A binder for this STAS domain-containing protein had to solve a problem of mixed chemistry. The site offered methionine, valine and phenylalanine side chains on helices, interspersed with polar groups and bordered by acidic loops. Covering nonpolar surface is generally favorable, but any polar group that loses its water in the process needs a new partner.

Target sequence: MTDALLFDWKKEDYVAISGMVDEHADFSPLFNKNLEKLFLDLKNVNRINSSGVRRWVIALEKLRDVELHYINCSFSVVEQLSMVPEFLTKKSHVESFDARYVCENCNTSQVVTLVVGYDIEAGLSKYLDGPDRLCPNCKSKMEFDHNPDSYLFFLSNLHNKKK

Starting design, a helical minibinder of 87 residues: GPKRTPEQKEQQYNQAYVGLLRTYLREYKALLAYLREHGEGVDPRDLDLLEQELAAFEAAINDPDAEWKAIFAAFRPAWERVMKILG

Computed backbone of the complex, before any changes:
């Protein structure tokens, strides 16, 4: 009960999900909504294990007729998207996700939300190095603090590419 | 702060990525051990195949020359086997 996923419905078709995606994860609050589209705000999904990923992929089968939009994907979610392509079907979209940048000159870091189709392009970018960003303090180029080949790999798996 | 060289950055990022995959390896090895003891109804051939797949996955993780895509490719059969077994 203390580890239960929390579903905060901001709108009829928009839910913020928080908590642990583990062996106890229950996605049934997403079922039986009779919606064409559903927006999932995943900013506060910060702990995922292999059992939780399995449960989520199984839950997606029950949502196969719903157009799913993943919003604000946390680092943990992004890492799993690249390892488990089953998160991304023809009816799934990743709208935005978090990335860490560091300024090695100022020895600071910044978490930014990258918007797919605005900050970074799906499908064109199988070999991305992460979008360029400047340090707000010293204006030096910030470093994308992930391995772009693995962290951004999910972008190559997106089915609904924009041209 | 001192700047990291391109080689240092790549090594650090690979260690973080391998660390995540090593967590999967550990969890799946524990799952295999559990299912061999308590897995009534699980096909023993699936458990034998999972064991082989985890050995290959572990070998890829421990190969200092393996690129992340090779480790990923070794991970995928174990993932698919667990999904088959547990549904």
């Amino acid at each position: 009960m203390t580890d239960a996923l929390l579903f905060d419905w901001k709108k009829e078709d928009y839910v913020a999900i928080s908590g642990m995606v583990d062996e106890h994860a229950d996605f049934s609050p997403l079922f039986n909504k009779n919606l064409e589209k559903l927006f999932l705000d995943l900013k506060n999904v910060n702990r995922i294990n292999s059992s939780g990923v399995r449960r989520w992929v199984i839950a997606l089968e029950k949502l196969r007729d719903v157009e799913l939009h993943y919003i604000n994907c946390s680092f943990s979610v992004v890492e799993q998207l690249s390892m488990v392509p089953e998160f991304l079907t023809k009816k799934s979209h990743v709208e935005s996700f978090d990335a860490r940048y560091v300024c090695e000159n100022c020895n600071t870091s910044q978490v930014v939300t990258l918007v797919v189709g605005y900050d970074i392009e799906a499908g064109l970018s199988k070999y991305l190095d992460g979008p360029d960003r400047l340090c707000p303090n010293c204006k030096s180029k910030m470093e994308f603090d992930h391995n772009p080949d693995s962290y951004l790999f999910f972008l190559s798996n997106l089915h609904n590419k924009k041209k | 702060g001192p700047k990291r060289t391109p080689e240092q950055k790549e090594q650090q990022y690979n260690q973080a990525y391998v660390g995540l995959l090593r967590t999967y390896l550990r969890e799946y090895k524990a799952l295999l051990a559990y299912l061999r003891e308590h897995g009534e109804g699980v096909d023993p051939r699936d458990l034998d195949l999972l064991e082989q797949e985890l050995a290959a996955f572990e070998a890829a993780i421990n190969d200092p020359d393996a690129e992340w895509k090779a480790i990923f490719a070794a991970f995928r059969p174990a993932w698919e086997r667990v999904m088959k077994i547990l549904g």

All structures here were computer models, and every effect on binding was predicted from them rather than measured. Each step mutated the working design, meaning the best design up to that point.

## Step 1: Positions 20, 76 and 86

Against the working design, L20H/R76L/L86I likely lost on binding, and by a wide margin. Binder Leu20 had rested on target Met83, and binder Leu86 on target Arg54. Binder Arg76 had hydrogen-bonded to the backbone of target Met83 and paired with target Glu86, neither of which a leucine side chain can do. The variant could not be placed reliably on the target, so its contacts were unknown and no single mutation could be blamed.

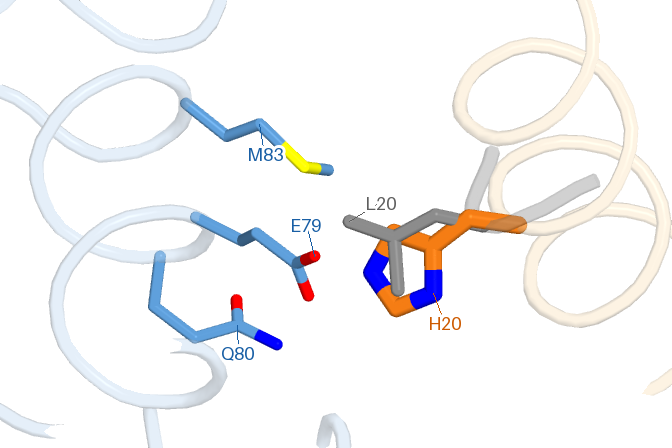
L20H overlaid on the earlier pose, with the old side chain in gray, the new one in orange, and target Glu79, Gln80 and Met83 in blue. The close-ups each come from a single predicted structure, whose polar contacts are dashed; the description keeps to bonds found in a majority of the models.

## Step 2: Positions 27, 76 and 86

Variant E27N/R76V/L86D led to a large loss of predicted affinity. Binder Glu27 had hydrogen-bonded to the side chain and backbone of target Ser50, which the shorter, neutral asparagine might have struggled to do. Valine removed the charge at binder position 76, and aspartate replaced the nonpolar leucine beside target Arg54. Any of these could have mattered, but no dependable model of the complex emerged.

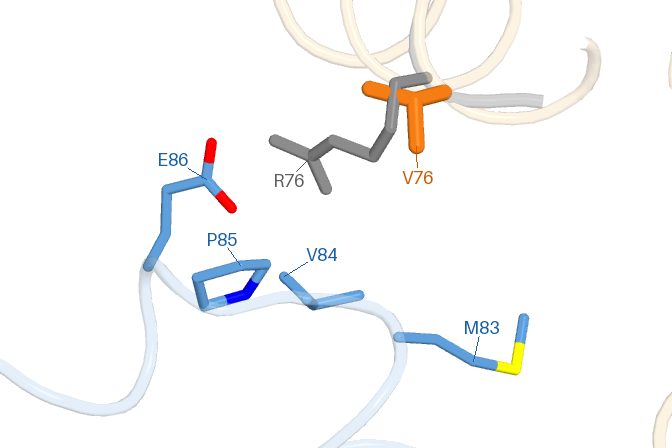
R76V overlaid on the earlier pose, with target Met83, Val84, Pro85 and Glu86.

## Step 3: Positions 9, 72 and 76

As I read the prediction, K9N/F72W/R76I was a severe loss for binding. Binder Lys9 had formed a salt bridge with target Glu143, and binder Phe72 had lain against target Met83 and Phe153. Lost charge pairing and crowding by the larger tryptophan were both plausible causes, though the variant's position was too uncertain to tell. Binder Arg76 had again changed alongside other residues, leaving its own contribution unresolved.

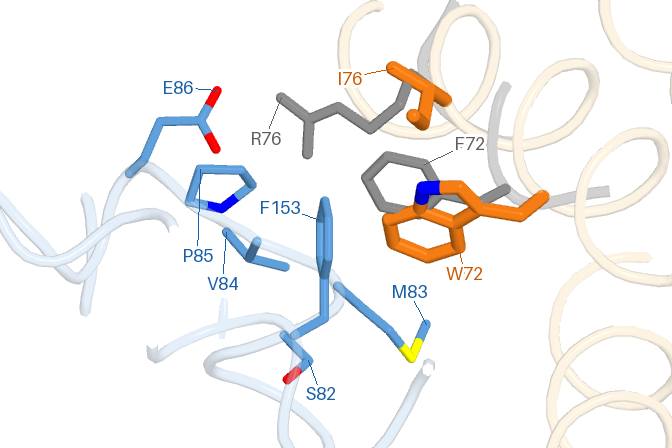
F72W/R76I overlaid on the earlier pose, with target Ser82 through Glu86 and Phe153.

## Step 4: Positions 4, 17 and 24

Where R4K/Y17F/Y24F was made, the binder's modelled affinity fell steeply. Binder Arg4 had paired with target Glu104 and Asp145, binder Tyr17 had touched target Ser150, and binder Tyr24 had hydrogen-bonded to target Gln80. The mutations looked conservative, yet they removed a guanidinium group and both hydroxyls. Lost hydrogen bonding was a reasonable suspect, with no trustworthy structure to confirm it.

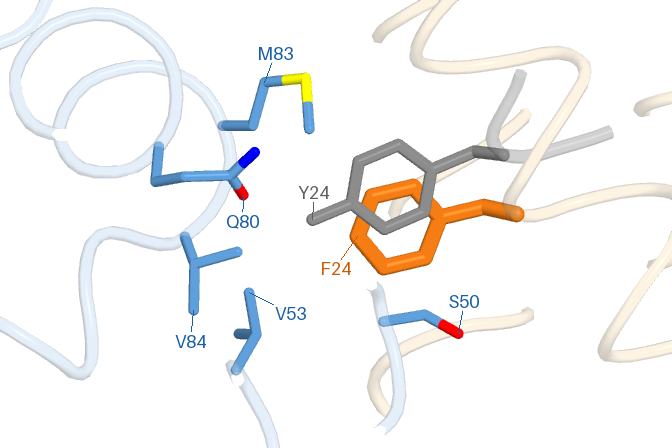
Y24F beside target Ser50, Val53, Gln80, Met83 and Val84.

## Step 5: Positions 9, 20 and 68

Against the working design, K9E/L20V/W68R was predicted to lose heavily on binding. Glutamate reversed the charge that had faced target Glu143, and valine, a poorer helix former than leucine, entered the first helix. Arginine replaced binder Trp68, whose ring had covered target Asp149, Ser150 and Phe153. These possible costs could not be separated, and the new contacts remained undefined.

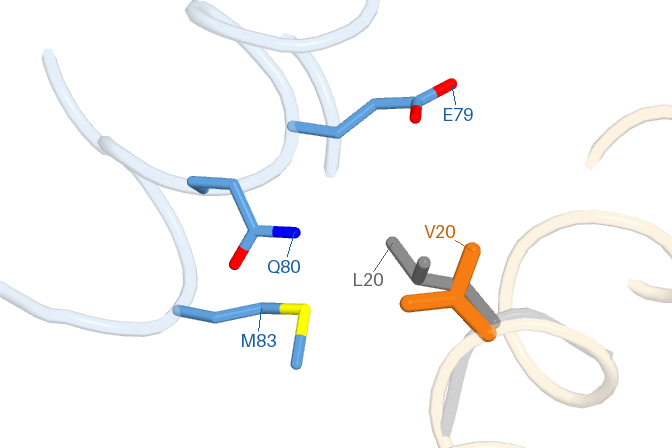
L20V overlaid on the earlier pose, with target Glu79, Gln80 and Met83.

## Step 6: Positions 4, 68 and 86

Variant R4H/W68R/L86Q gave a large drop in predicted affinity. Histidine, short and mostly neutral, probably could not maintain the salt bridges of binder Arg4, while the other mutations made the packing residues Trp68 and Leu86 much more polar. No convincing bound arrangement was found, and the starting sequence remained the working design.

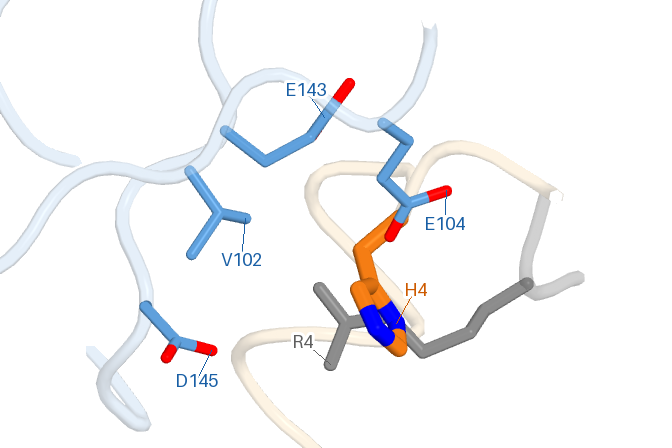
R4H overlaid on the earlier pose, with target Val102, Glu104, Glu143 and Asp145.

## Step 7: Position 13

The way I saw it, Y13H was a gain for predicted binding. Binder Tyr13, on the first helix, had hydrogen-bonded to the backbone of target Phe144. Histidine bonded to target Asp145 instead and kept the packing along Asp145, His146 and Asn147, suggesting that a compact polar ring suited this loop.

Elsewhere, binder Lys9 gained a salt bridge to target Glu104 and binder Arg76 reached target Pro85. Binder Arg4 lost a backbone hydrogen bond to target Glu104, and binder Glu80 no longer sat near the like-charged target Glu86. Y13H was carried forward.

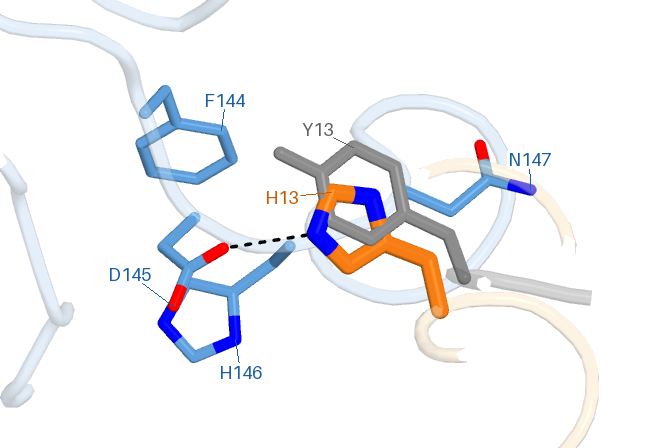
Y13H beside target Phe144, Asp145, His146 and Asn147.

## Step 8: Position 79

Where W79F was made, computed affinity climbed. Binder Trp79, on the third helix, had contacted target Val53, Val57, Val84 and Glu86, hydrogen-bonding to the last. Phenylalanine kept only Val53 and Val84, and binder Glu80 again approached target Glu86. The smaller, wholly nonpolar ring may have fitted the valines more comfortably, but the contacts alone did not explain the gain. W79F joined the working design.

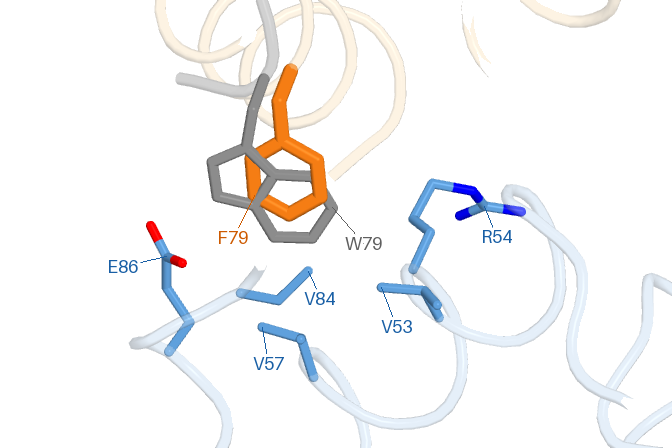
W79F beside target Val53, Arg54, Val57, Val84 and Glu86.

## Step 9: Position 4

Against the working design, R4Y was expected to lose on binding. From the binder's N-terminal loop, Arg4 had formed salt bridges with target Glu104 and Asp145, whereas tyrosine found no lasting partner. This acidic patch appeared to want a positive charge, and the arginine stayed.

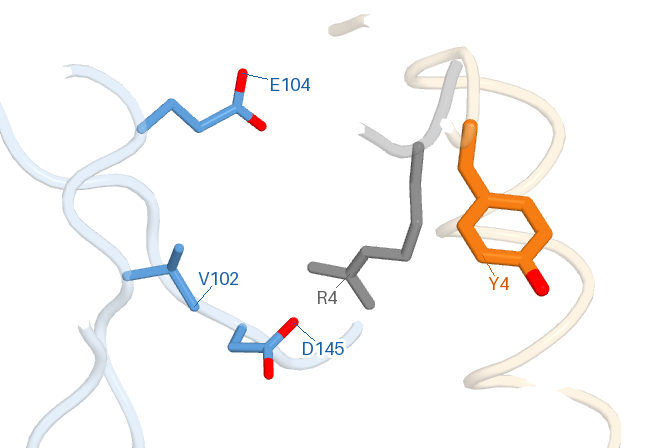
R4Y beside target Val102, Glu104 and Asp145.

## Step 10: Positions 18, 20 and 21

Variant V18K/L20A/L21F brought a large gain in predicted affinity. On the first helix, position 18 made no persistent target contact as either valine or lysine. Binder Leu20 had touched target Glu79 and Met83, while alanine touched only the methionine. Binder Phe21 met that same methionine, as Leu21 had.

Binder Tyr17 exchanged target Glu79 and Tyr151 for Asn147, binder Glu27 settled against target Asn49 and Ser50, and binder Lys9 lost its bridge to target Glu104. Alanine favors helices and aromatic rings interact well with methionine sulfur, so the helix may have seated better. No mutation could be credited alone, and all three were carried forward.

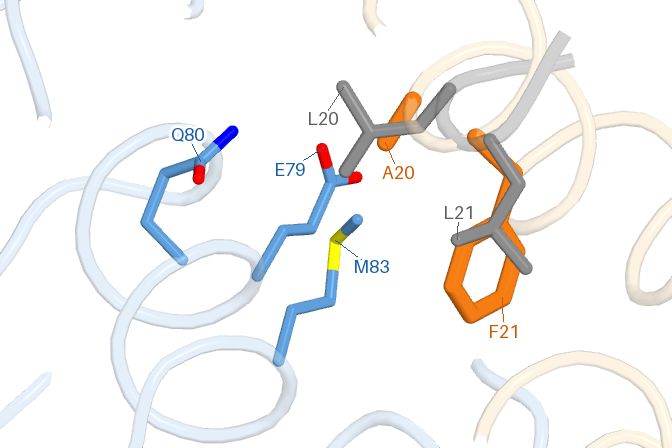
L20A/L21F beside target Glu79, Gln80 and Met83.

## Step 11: Position 24

On my reading, Y24Q was a major loss for modelled binding. Binder Tyr24 had lain against target Ser50, Gln80 and Met83. Glutamine still reached Ser50 and Met83 but lost both the packing and the hydrogen bond with Gln80, so a flexible amide seemed a poor substitute for a rigid phenol. New contacts from binder Phe72 to target Pro85 and binder Phe79 to target Glu86 did not compensate, and Tyr24 was retained.

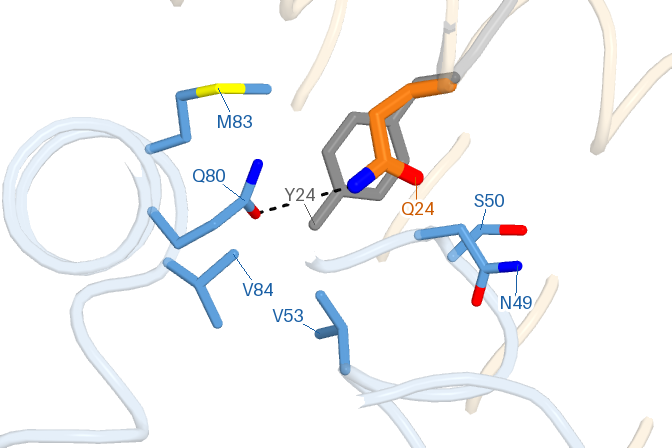
Y24Q beside target Asn49, Ser50, Val53, Gln80, Met83 and Val84.

## Step 12: Positions 14, 62 and 72

Where N14M/N62D/F72L was made, predicted affinity was roughly preserved. Binder Asn14 had only grazed target Asn147, methionine held no regular contact there, and position 62 on the second helix had none before or after. Binder Leu72 met target Met83 and Phe153 as phenylalanine had, suggesting that nonpolar bulk could serve without a ring. The mutations were not kept.

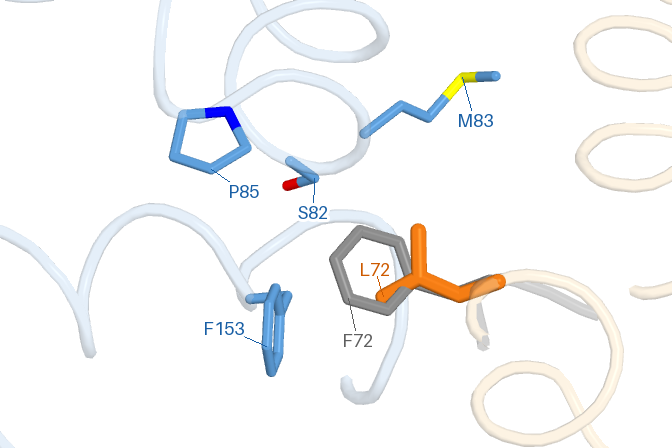
F72L beside target Ser82, Met83, Pro85 and Phe153.

## Step 13: Position 4

Against the updated working design, R4Y again lost on predicted binding. Tyrosine merely brushed target Glu104, where arginine had paired with it and with Asp145. Binder Lys9 picked up a salt bridge to target Glu104, apparently too little to make up the difference, so Arg4 remained.

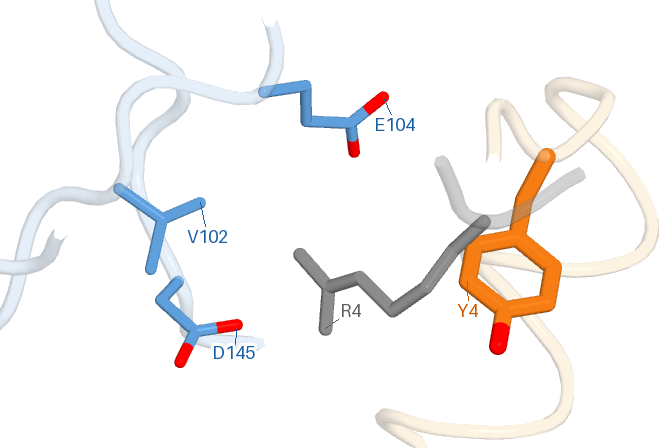
R4Y with target Val102, Glu104 and Asp145.

## Step 14: Position 23

Variant T23D came out near parity in predicted affinity. Binder Thr23 had made only glancing contact with target Asn49, and aspartate made no stable contact. Binder Glu27 also lost touch with that asparagine, suggesting that this edge of the interface contributed little. T23D was set aside.

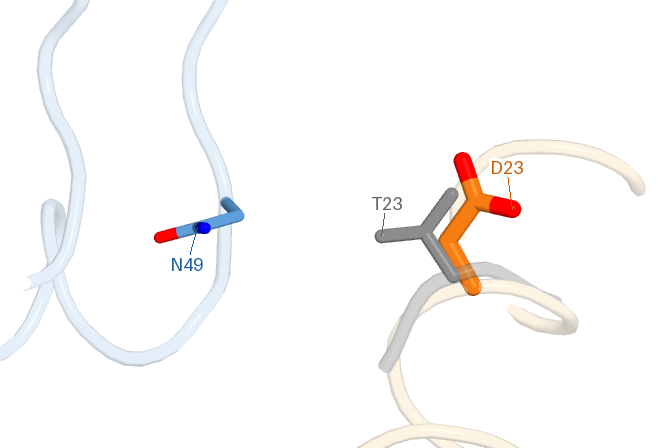
T23D beside target Asn49.

## Step 15: Position 68

As I saw it, W68V was a loss for computed binding. Binder Trp68, on the third helix, had spanned target Ser82, Ser150 and Phe153, whereas valine reached Asp149 and Ser150. Binder Phe72 took up contact with both serines, the backbone of binder Gly1 hydrogen-bonded to target Asn107, and binder Glu27 left target Asn49. The broad ring against target Phe153 was probably hard to replace, and Trp68 stayed.

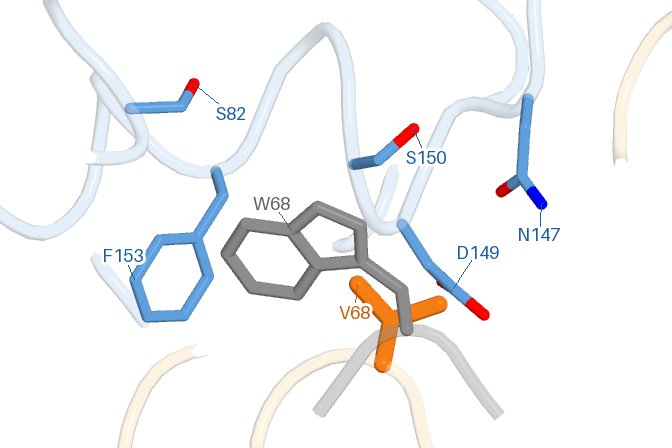
W68V beside target Ser82, Asn147, Asp149, Ser150 and Phe153.

## Step 16: Position 24

Where Y24T was made, expected affinity dropped. Threonine gave up the tyrosine's contacts with target Ser50 and Gln80 and scarcely reached target Met83. Binder Ala20 and Glu27 lost target Met83 and Asn49, respectively, while binder Phe72 and Phe79 gained target Pro85 and Glu86. As with glutamine, losing target Gln80 was a likely cost, though the contacts did not explain why threonine suffered less. Y24T was discarded.

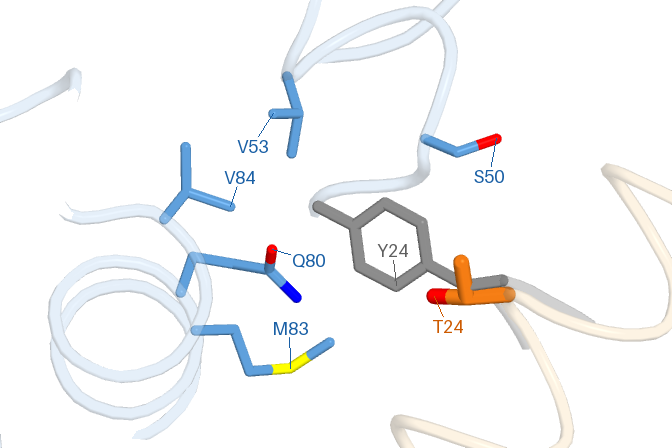
Y24T beside target Ser50, Val53, Gln80, Met83 and Val84.

## What the target wanted

The best design overall carried Y13H/V18K/L20A/L21F/W79F and was predicted to bind far better than the start, with a confidently modelled interface.

Final sequence: GPKRTPEQKEQQHNQAYKGAFRTYLREYKALLAYLREHGEGVDPRDLDLLEQELAAFEAAINDPDAEWKAIFAAFRPAFERVMKILG

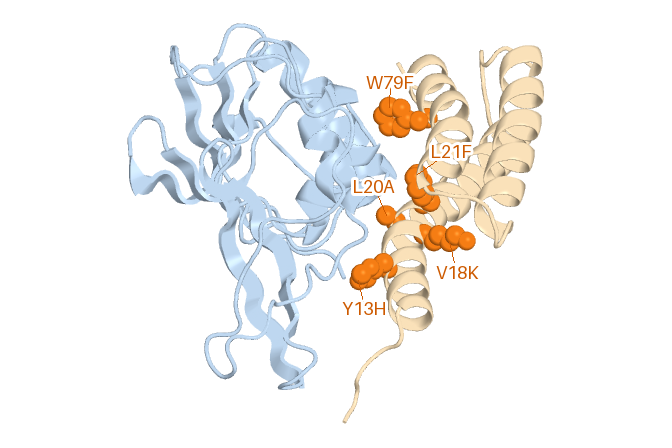
The whole final complex, with the target in pale blue, the binder in pale orange and the side chains that differ from the start as orange spheres.

The predictions favored a largely aromatic enclosure around target Met83, built from binder Ala20, Phe21, Tyr24, Phe72 and Phe75. Position 24 did best as tyrosine, which combined ring packing with a hydrogen bond to target Gln80. Ala20 and Phe21 were supported only as a set with Lys18, and position 72 appeared to tolerate leucine. On either side, the models preferred tryptophan at 68 against target Phe153 and phenylalanine at 79 against target Val53 and Val84.

At the acidic loops, they favored binder Arg4 for its charge and His13 for a compact hydrogen-bonding ring. Binder Lys9, Glu27 and Arg76 supplied polar partners for target Glu143, Ser50 and Glu86, and binder Leu86 lay against target Arg54, although none was tested alone. The predictions argued against removing the positive charge at 4, giving up the ring at 24 or shrinking the side chain at 68.